Researcher: The target is a DUF5655 domain-containing protein from Thalassomonas.

Target sequence: METVFNTLAKIMKKHAGELEITDDKPGSLYINTGKLDAKKKAIFFGMVKQAKKKVTYHLMPVYCNPELLANLSPELTKKMQGKSCFNFTAVDDKLFAELDALTQAGLADYQKAGKA

Starting minibinder sequence: MTADEAIDIAFNFEDFLIQVFEYFQAFGDKVLKNKNAREKLIAIWEKGYNPRMKKLSEIKDEEIKKEIAKNVNAEMVKKYVKEYEEIIKELKQ

Folding the sequences together gives this model.
């Protein structure tokens, strides 16, 4: 699980590493955009969390804008839990490349909306 | 119950609380003002909370609880459970 976590955390930091990272340690990465919503609450961007048997990759932009998922491969779709979380038990270079592109698109969507 | 089984129960409960958190991130300001958003949150909570809390309450072994605390943030879980229970109760009134 440690290698899966490190790879996914690197992917998220590649795109969002300049944002407000509030937790960055083995098994836990948490990133806010650095902007506040209308109620002065921090806007969540994404999280990577290592559990015992899986690593979870949470990408909040796809929750807010499901259109970002319109062309998602069936294989990556099978990894989803809920509306914004992807579960992995192993490194998968094809799926991680697709997730990399999705993360870039998610950040761009948040920036266009003024959330990042 | 094995430690592994108990840790899986605790992770499942933590994942559920994260789902509720993400709903609030997406629709928090609408929950108080929009009936559809309110009803969706209540449904997520009732369908997910009761069965998970029942499983979590069956973990009695103190050594297993210590092992859970190494894997999940028990203090944060307790805080969010208390907060969300109060919110759901208020929304149903």
């Amino acid at each position: 699980m440690e290698t899966v976590f490190n790879t996914l955390a690197k992917i998220m930091k590649k795109h969002a590493g300049e944002l407000e990272i509030t937790d960055d340690k083995p098994g836990s990465l948490y990133i806010n955009t650095g902007k506040l919503d209308a109620k002065k609450k921090a806007i969540f961007f994404g999280m990577v969390k290592q559990a015992k048997k899986k690593v979870t990759y949470h990408l909040m932009p796809v929750y807010c804008n499901p259109e970002l998922l319109a062309n998602l491969s069936p294989e990556l779709t099978k990894k989803m839990q809920g509306k914004s979380c992807f579960n992995f038990t192993a490194v998968d270079d094809k799926l991680f490349a697709e997730l990399d592109a999705l993360t870039q698109a998610g950040l761009a969507d948040y920036q266009k909306a003024g959330k990042a | 119950m094995t430690a592994d089984e108990a840790i899986d129960i605790a992770f499942n409960f933590e994942d559920f609380l994260i789902q509720v958190f993400e709903y609030f991130q997406a629709f928090g300001d609408k929950v108080l003002k929009n009936k559809n958003a309110r009803e969706k949150l209540i449904a997520i909570w009732e369908k997910g909370y009761n069965p998970r809390m029942k499983k979590l309450s069956e973990i009695k072994d103190e050594e297993i609880k210590k092992e859970i605390a190494k894997n999940v943030n028990a203090e944060m879980v307790k805080k969010y459970v208390k907060e969300y229970e109060e919110i759901i109760k208020e929304l149903k009134q």

Modeller: All structures and binding effects here are computed predictions, not measurements.

Researcher: Would E14D leave the binder holding the target any differently from the starting sequence?

Modeller: Yes, more weakly, by prediction. E14, on the binder's first helix, forms a salt bridge with target K49. With aspartate, the binder has no reliable placement. The charge is the same, so the shorter reach is the likely problem.

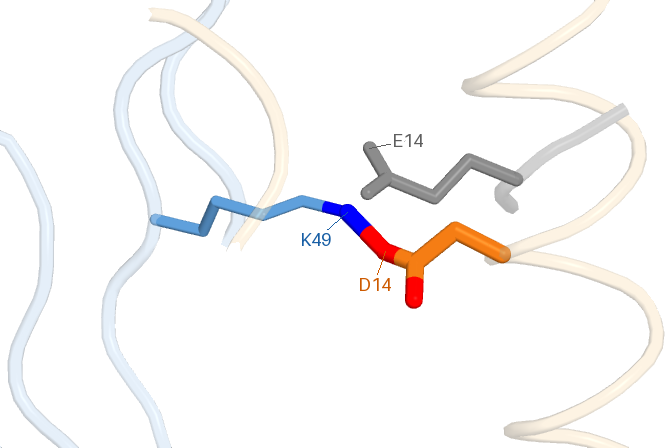
E14D beside target K49, with the old side chain gray, the new one orange and the target residue blue. These views use one predicted model apiece and draw its polar contacts as dashes; the text counts only contacts that most of the models share.

Researcher: What is the expected outcome of D15L?

Modeller: Probably diminished binding. Binder D15 pairs with target K54 from the same helix. Leucine is similar in size but cannot form a salt bridge, which may be why the docking becomes uncertain.

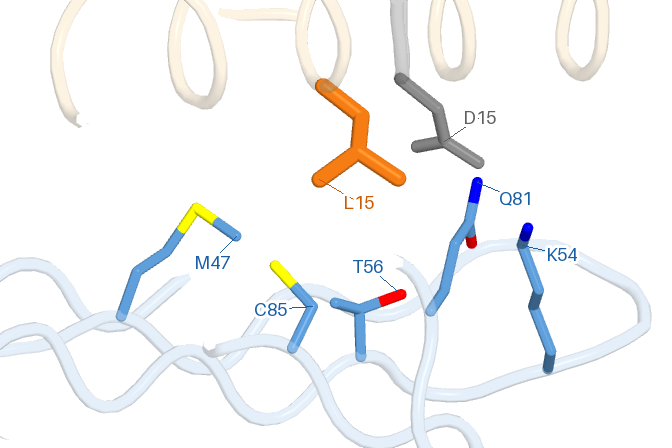
D15L with target M47, K54, T56, Q81 and C85.

Researcher: Does the D4W variant bind less or more avidly than the parent sequence?

Modeller: Less avidly, as modelled. Near the start of the first helix, binder D4 makes a salt bridge with target K52. Tryptophan replaces that charge with a bulky ring, and no convincing bound arrangement emerges.

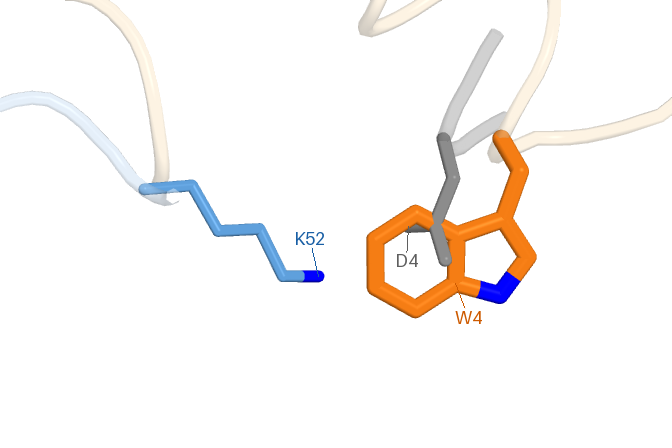
D4W beside target K52.

Researcher: How would you tag N73D: better, worse or tie?

Modeller: A predicted tie. In this binder loop, neither asparagine nor aspartate keeps a consistent contact with the target. The binder shifts position, to no evident benefit, so the starting sequence remains the parent.

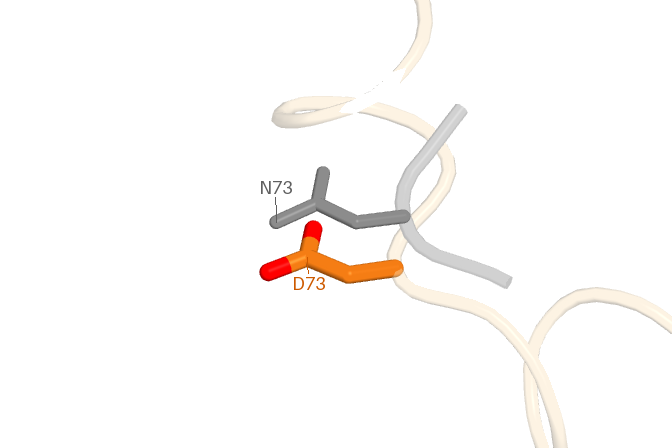
N73D, with no target residue near enough to draw.

Researcher: I'm deciding whether to order F11E+N73D. Does it bind better or worse than the parent sequence?

Modeller: Far better, by prediction, and it becomes the parent sequence. Binder F11 rests against target A51. Glutamate keeps that contact and adds a hydrogen bond to the backbone of target K52, which a phenyl ring cannot make. The binder also shifts, and its I7 now lies against K52. Binder D73 still has no regular partner. Since N73D alone is neutral, F11E probably drives the gain, though the two changes could cooperate.

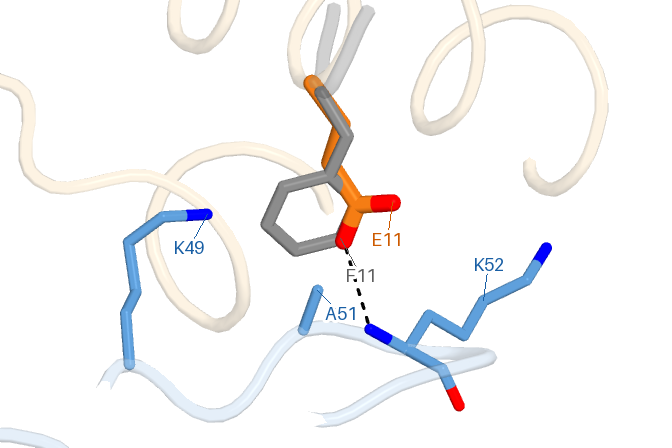
F11E with target K49, A51 and K52.

Researcher: For binding, is E22N+N71W an upgrade or a downgrade?

Modeller: A predicted downgrade. On the binder's first helix, N22 keeps glutamate's hydrogen bonds to target H58 and S84 and its packing against M60 and Y63. On the third helix, N71 only grazes target K52, whereas tryptophan covers Q50, A51 and K52 and makes a backbone hydrogen bond to K49. However, binder E14 loses its packing against target K49, binder D15 its salt bridge to that lysine, and binder I18 its contact with target M47. Those losses may outweigh the gains, but this variant cannot tell us which change is responsible.

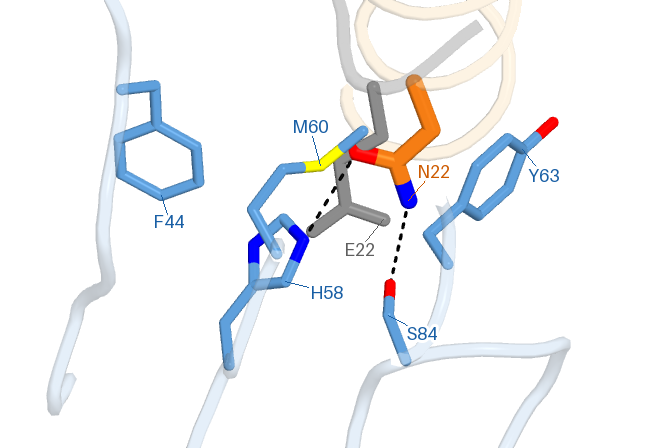
E22N with target F44, H58, M60, Y63 and S84.

Researcher: Would I18T make any difference to binding?

Modeller: Yes, it is expected to weaken it. Midway along the first helix, binder I18 sits against target M47 and K49. The smaller, more polar threonine only brushes target H58 and C85. Binder D15 gains a hydrogen bond to target Q81, and binder E22 packs against target H58, but the binder's I7 and E11 lose their hold on the target's A51 and K52. Isoleucine's nonpolar bulk seems to help seat the helix.

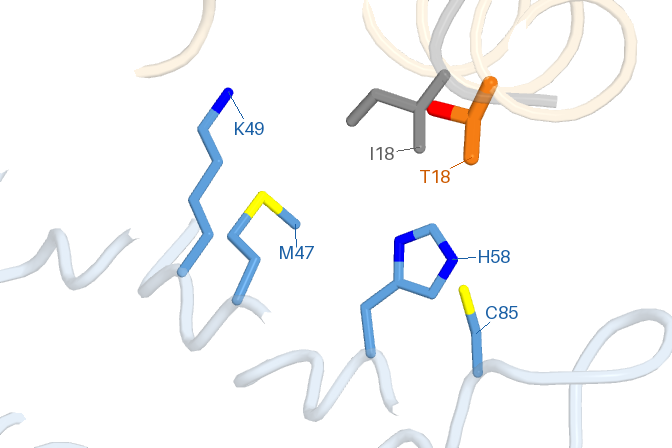
I18T with target M47, K49, H58 and C85.

Researcher: What should I expect from E22M?

Modeller: Probably poorer binding. Methionine lies against target F44, H58, M60 and Y63 but gives up glutamate's hydrogen bonds to H58 and S84. Binder D15 and I18 also lose contacts with target K49. Although this patch is rich in hydrophobic groups, packing alone apparently cannot replace the polar bonds.

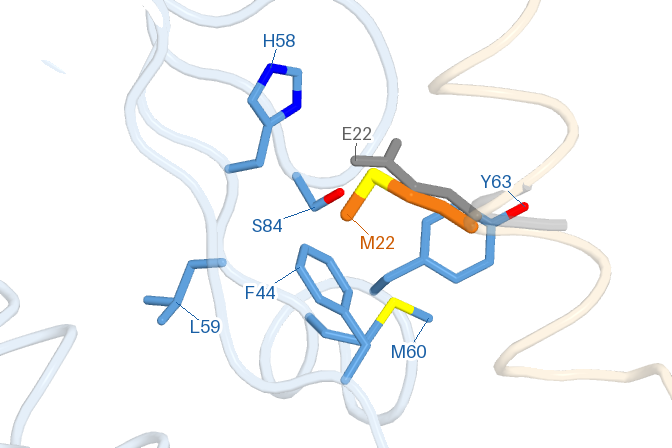
E22M with target F44, H58, L59, M60, Y63 and S84.

Researcher: Is N71Y a less or more avid binder than the parent sequence?

Modeller: More avid, as computed, and the change is carried forward. Where asparagine hardly reaches target K52, tyrosine settles against it. A lysine has a long hydrocarbon stem, which plausibly makes a good surface for an aromatic ring.

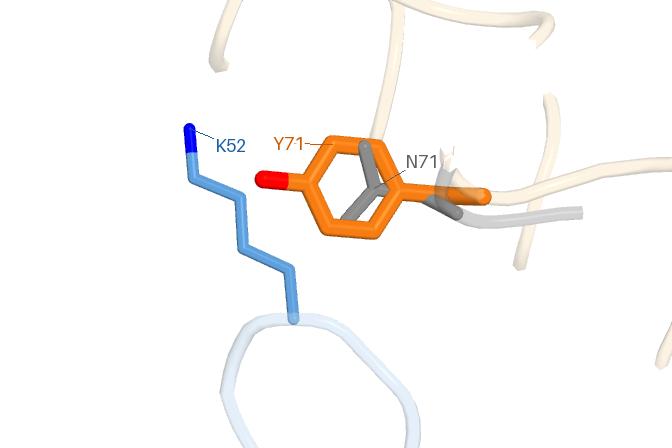
N71Y beside target K52.

Researcher: Better, worse or tie for P51E?

Modeller: Better, by a large predicted margin, so it joins the parent sequence. Neither residue at this position in the binder's second helix makes a lasting target contact. Elsewhere, binder E22 gains packing against target F44, and binder D73 forms a salt bridge with target K25 while approaching the like-charged D23. The salt bridges from binder E14 to target K49 and binder D15 to target K54 disappear, as does binder Q25's packing against target F44. That mixed exchange doesn't explain so large a gain. Proline disrupts helical hydrogen bonding, so replacing it may improve the binder's own fold.

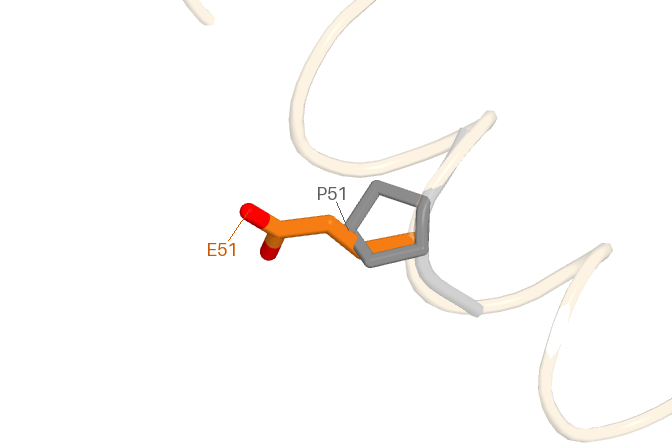
P51E, with the old binder laid onto the new pose and no target residue near enough to draw.

Researcher: Suppose I order K79L. Would it bind better or worse than the parent sequence?

Modeller: Far worse; predicted binding drops sharply. K79, on the binder's fourth helix, hydrogen-bonds to target Y30, while leucine finds no stable partner. The first helix rearranges too: binder E14 regains its salt bridge to target K49, and binder D15 switches from target K49 to K54. Binder Q25 trades its hydrogen bond to the backbone of target A42 for packing against I43. The bond to Y30 may help orient the whole binder.

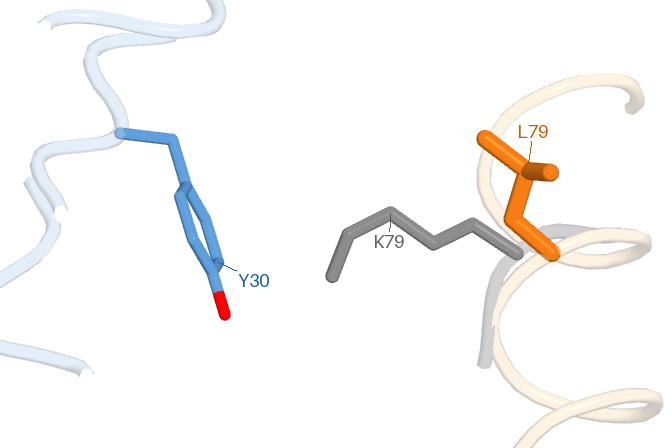
K79L beside target Y30.

Researcher: Is Q25V an upgrade or a downgrade?

Modeller: A large downgrade, as modelled. Late in the first helix, binder Q25 hydrogen-bonds to the backbone of target A42 and F44. Glutamine's long amide side chain suits an exposed loop backbone. Valine offers neither the reach nor the polar group, which probably explains why the binder can no longer be placed with confidence.

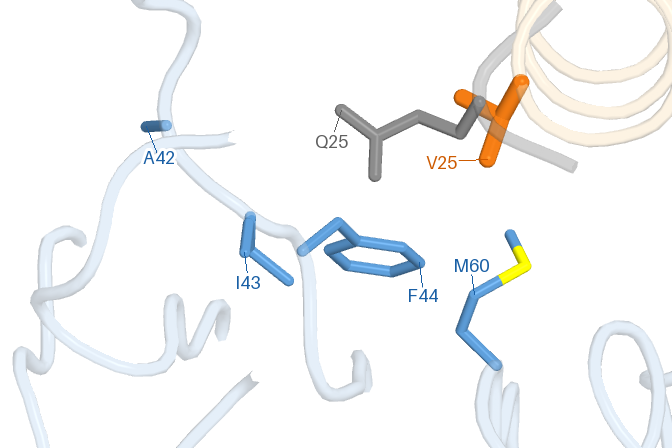
Q25V with target A42, I43, F44 and M60.

Researcher: Would I18Q bind any differently from the parent sequence?

Modeller: Yes, more weakly, the prediction says. Like isoleucine, glutamine lies against target M47. Binder E14 exchanges packing for a salt bridge with target K49, binder D15 loses its bridge to that lysine, and binder Q25 gains packing against target I43 and F44. The contacts give no clear verdict, but with threonine also falling short, position 18 appears to prefer a hydrophobic side chain.

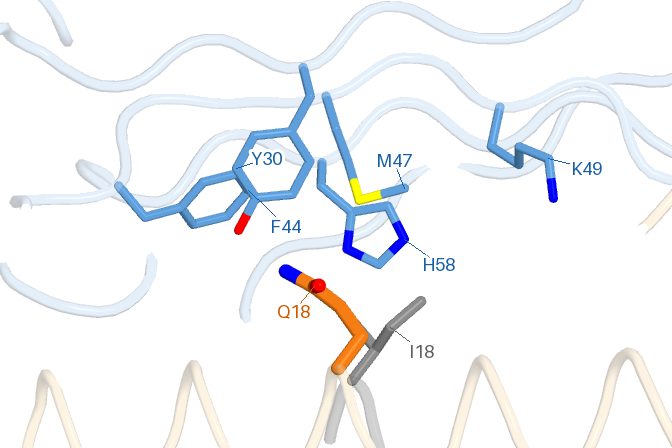
I18Q with target Y30, F44, M47, K49 and H58.

Researcher: What outcome is expected for E86D?

Modeller: Probably unchanged binding. On the binder's fourth helix, either acid only skims target K41, so shortening the side chain seems to have little to disturb. The parent sequence keeps E86.

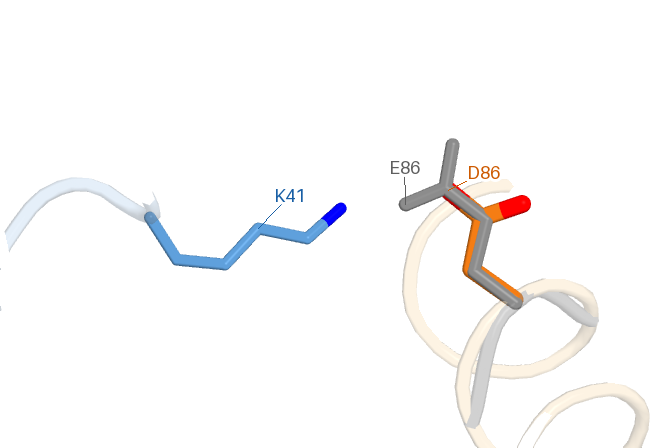
E86D beside target K41.

Researcher: Does D4L bind the target less or more avidly?

Modeller: Much less avidly, by prediction. Leucine removes the salt bridge to target K52, and the complex has no dependable arrangement. Both an aromatic and an aliphatic replacement fare badly here, which points to the missing charge.

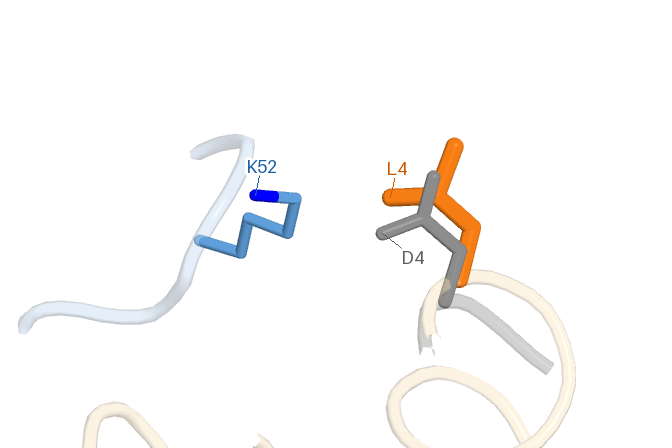
D4L beside target K52.

Researcher: Which label fits E11N: better, worse or tie?

Modeller: Worse, as computed. Binder E11 rests on target A51 and bonds to the backbone of K52. Asparagine makes only glancing contact with A51, and binder I7 also comes away from target K52. Polarity alone seems insufficient; glutamate's length, its charge or both probably matter.

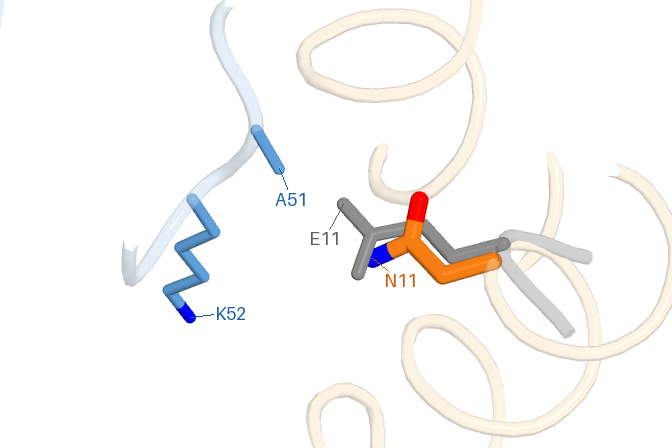
E11N with target A51 and K52.

Researcher: I'm weighing an order for K79M. Does binding improve or drop?

Modeller: It is predicted to drop steeply. Methionine does lie against target Y30, but without lysine's hydrogen bond. Binder E14 regains its salt bridge to target K49, binder Q25 packs against target F44, and binder E22 moves its packing from target F44 to H58. Taken with leucine, this suggests that lysine's charged, hydrogen-bonding tip is what counts.

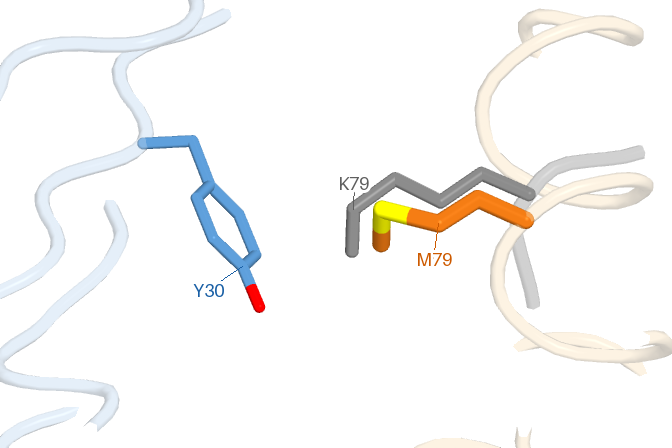
K79M beside target Y30.

Researcher: Does D73S count as an upgrade or a downgrade?

Modeller: A downgrade in modelled binding. In the parent sequence, D73 pairs with target K25 despite the nearby negative charge of target D23. Serine escapes that repulsion but scarcely meets K25. The lost salt bridge seems to matter more, even though binder E14 recovers its own with target K49.

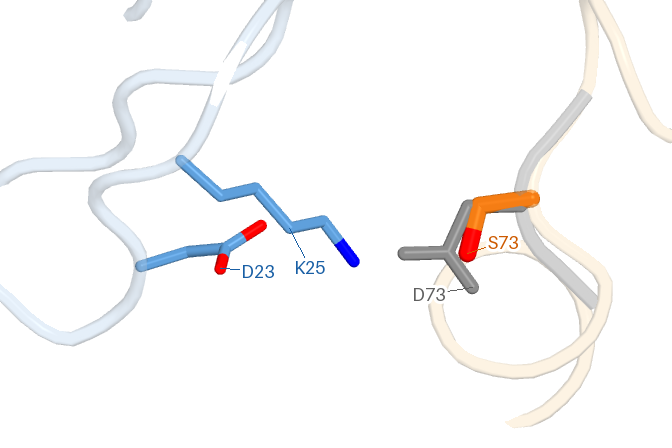
D73S with target D23 and K25.

Researcher: Would Y71W bind any differently from the parent sequence?

Modeller: No, essentially no differently, by prediction, so tyrosine stays. Tryptophan keeps the contact with target K52 and extends to A51, but either ring apparently suffices. This hints that E22N is the costly part of E22N+N71W, although the parent sequences differ.

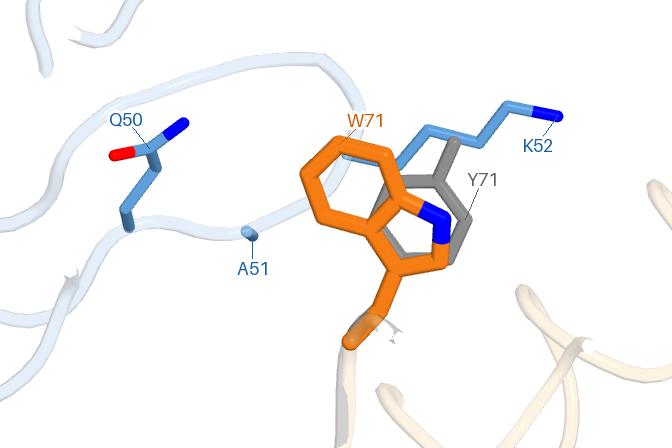
Y71W with target Q50, A51 and K52.

Researcher: Which sequence is best overall?

Modeller: The one carrying F11E+P51E+N71Y+N73D. It has a confidently modelled interface and is predicted to bind far better than the start.

Final sequence: MTADEAIDIAENFEDFLIQVFEYFQAFGDKVLKNKNAREKLIAIWEKGYNERMKKLSEIKDEEIKKEIAKYVDAEMVKKYVKEYEEIIKELKQ

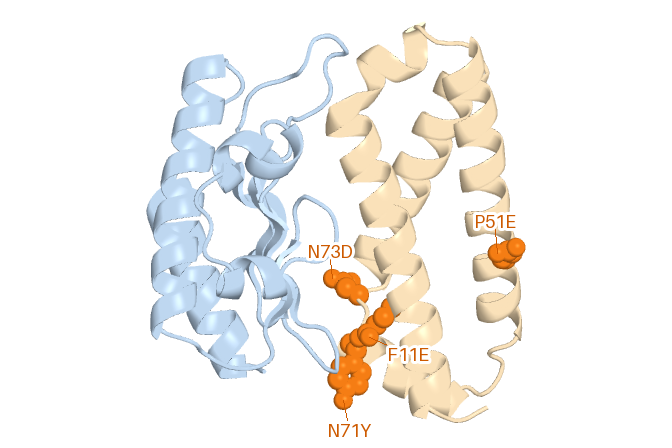
The final complex, with the target pale blue, the binder pale orange and the side chains that differ from the start as orange spheres.

Researcher: What does this target want from a binder?

Modeller: The predictions favor a first helix that presents acids to the target's lysine-rich stretch: D4 for the charge of target K52, E11 for its backbone, and E14 and D15 beside target K49. Further along, they favor hydrophobic I18 against target M47, E22 bonding to target H58 and S84, and Q25 reaching the backbone of target A42 and F44. Binder F21, A26 and F27 add packing against target F44 or Y63, though no variant tests them.

Beyond that helix, they favor an aromatic ring at binder position 71 against target K52, an acid at 73 for target K25, and lysine at 79 for target Y30. Away from the interface, glutamate is preferred to proline at binder position 51.

They argue against hydrophobic replacements at binder positions 4, 15, 22, 25 and 79, polar ones at 18, and shorter side chains at 11 and 14. Keeping contact with a target residue is not enough if the hydrogen bond to it is lost.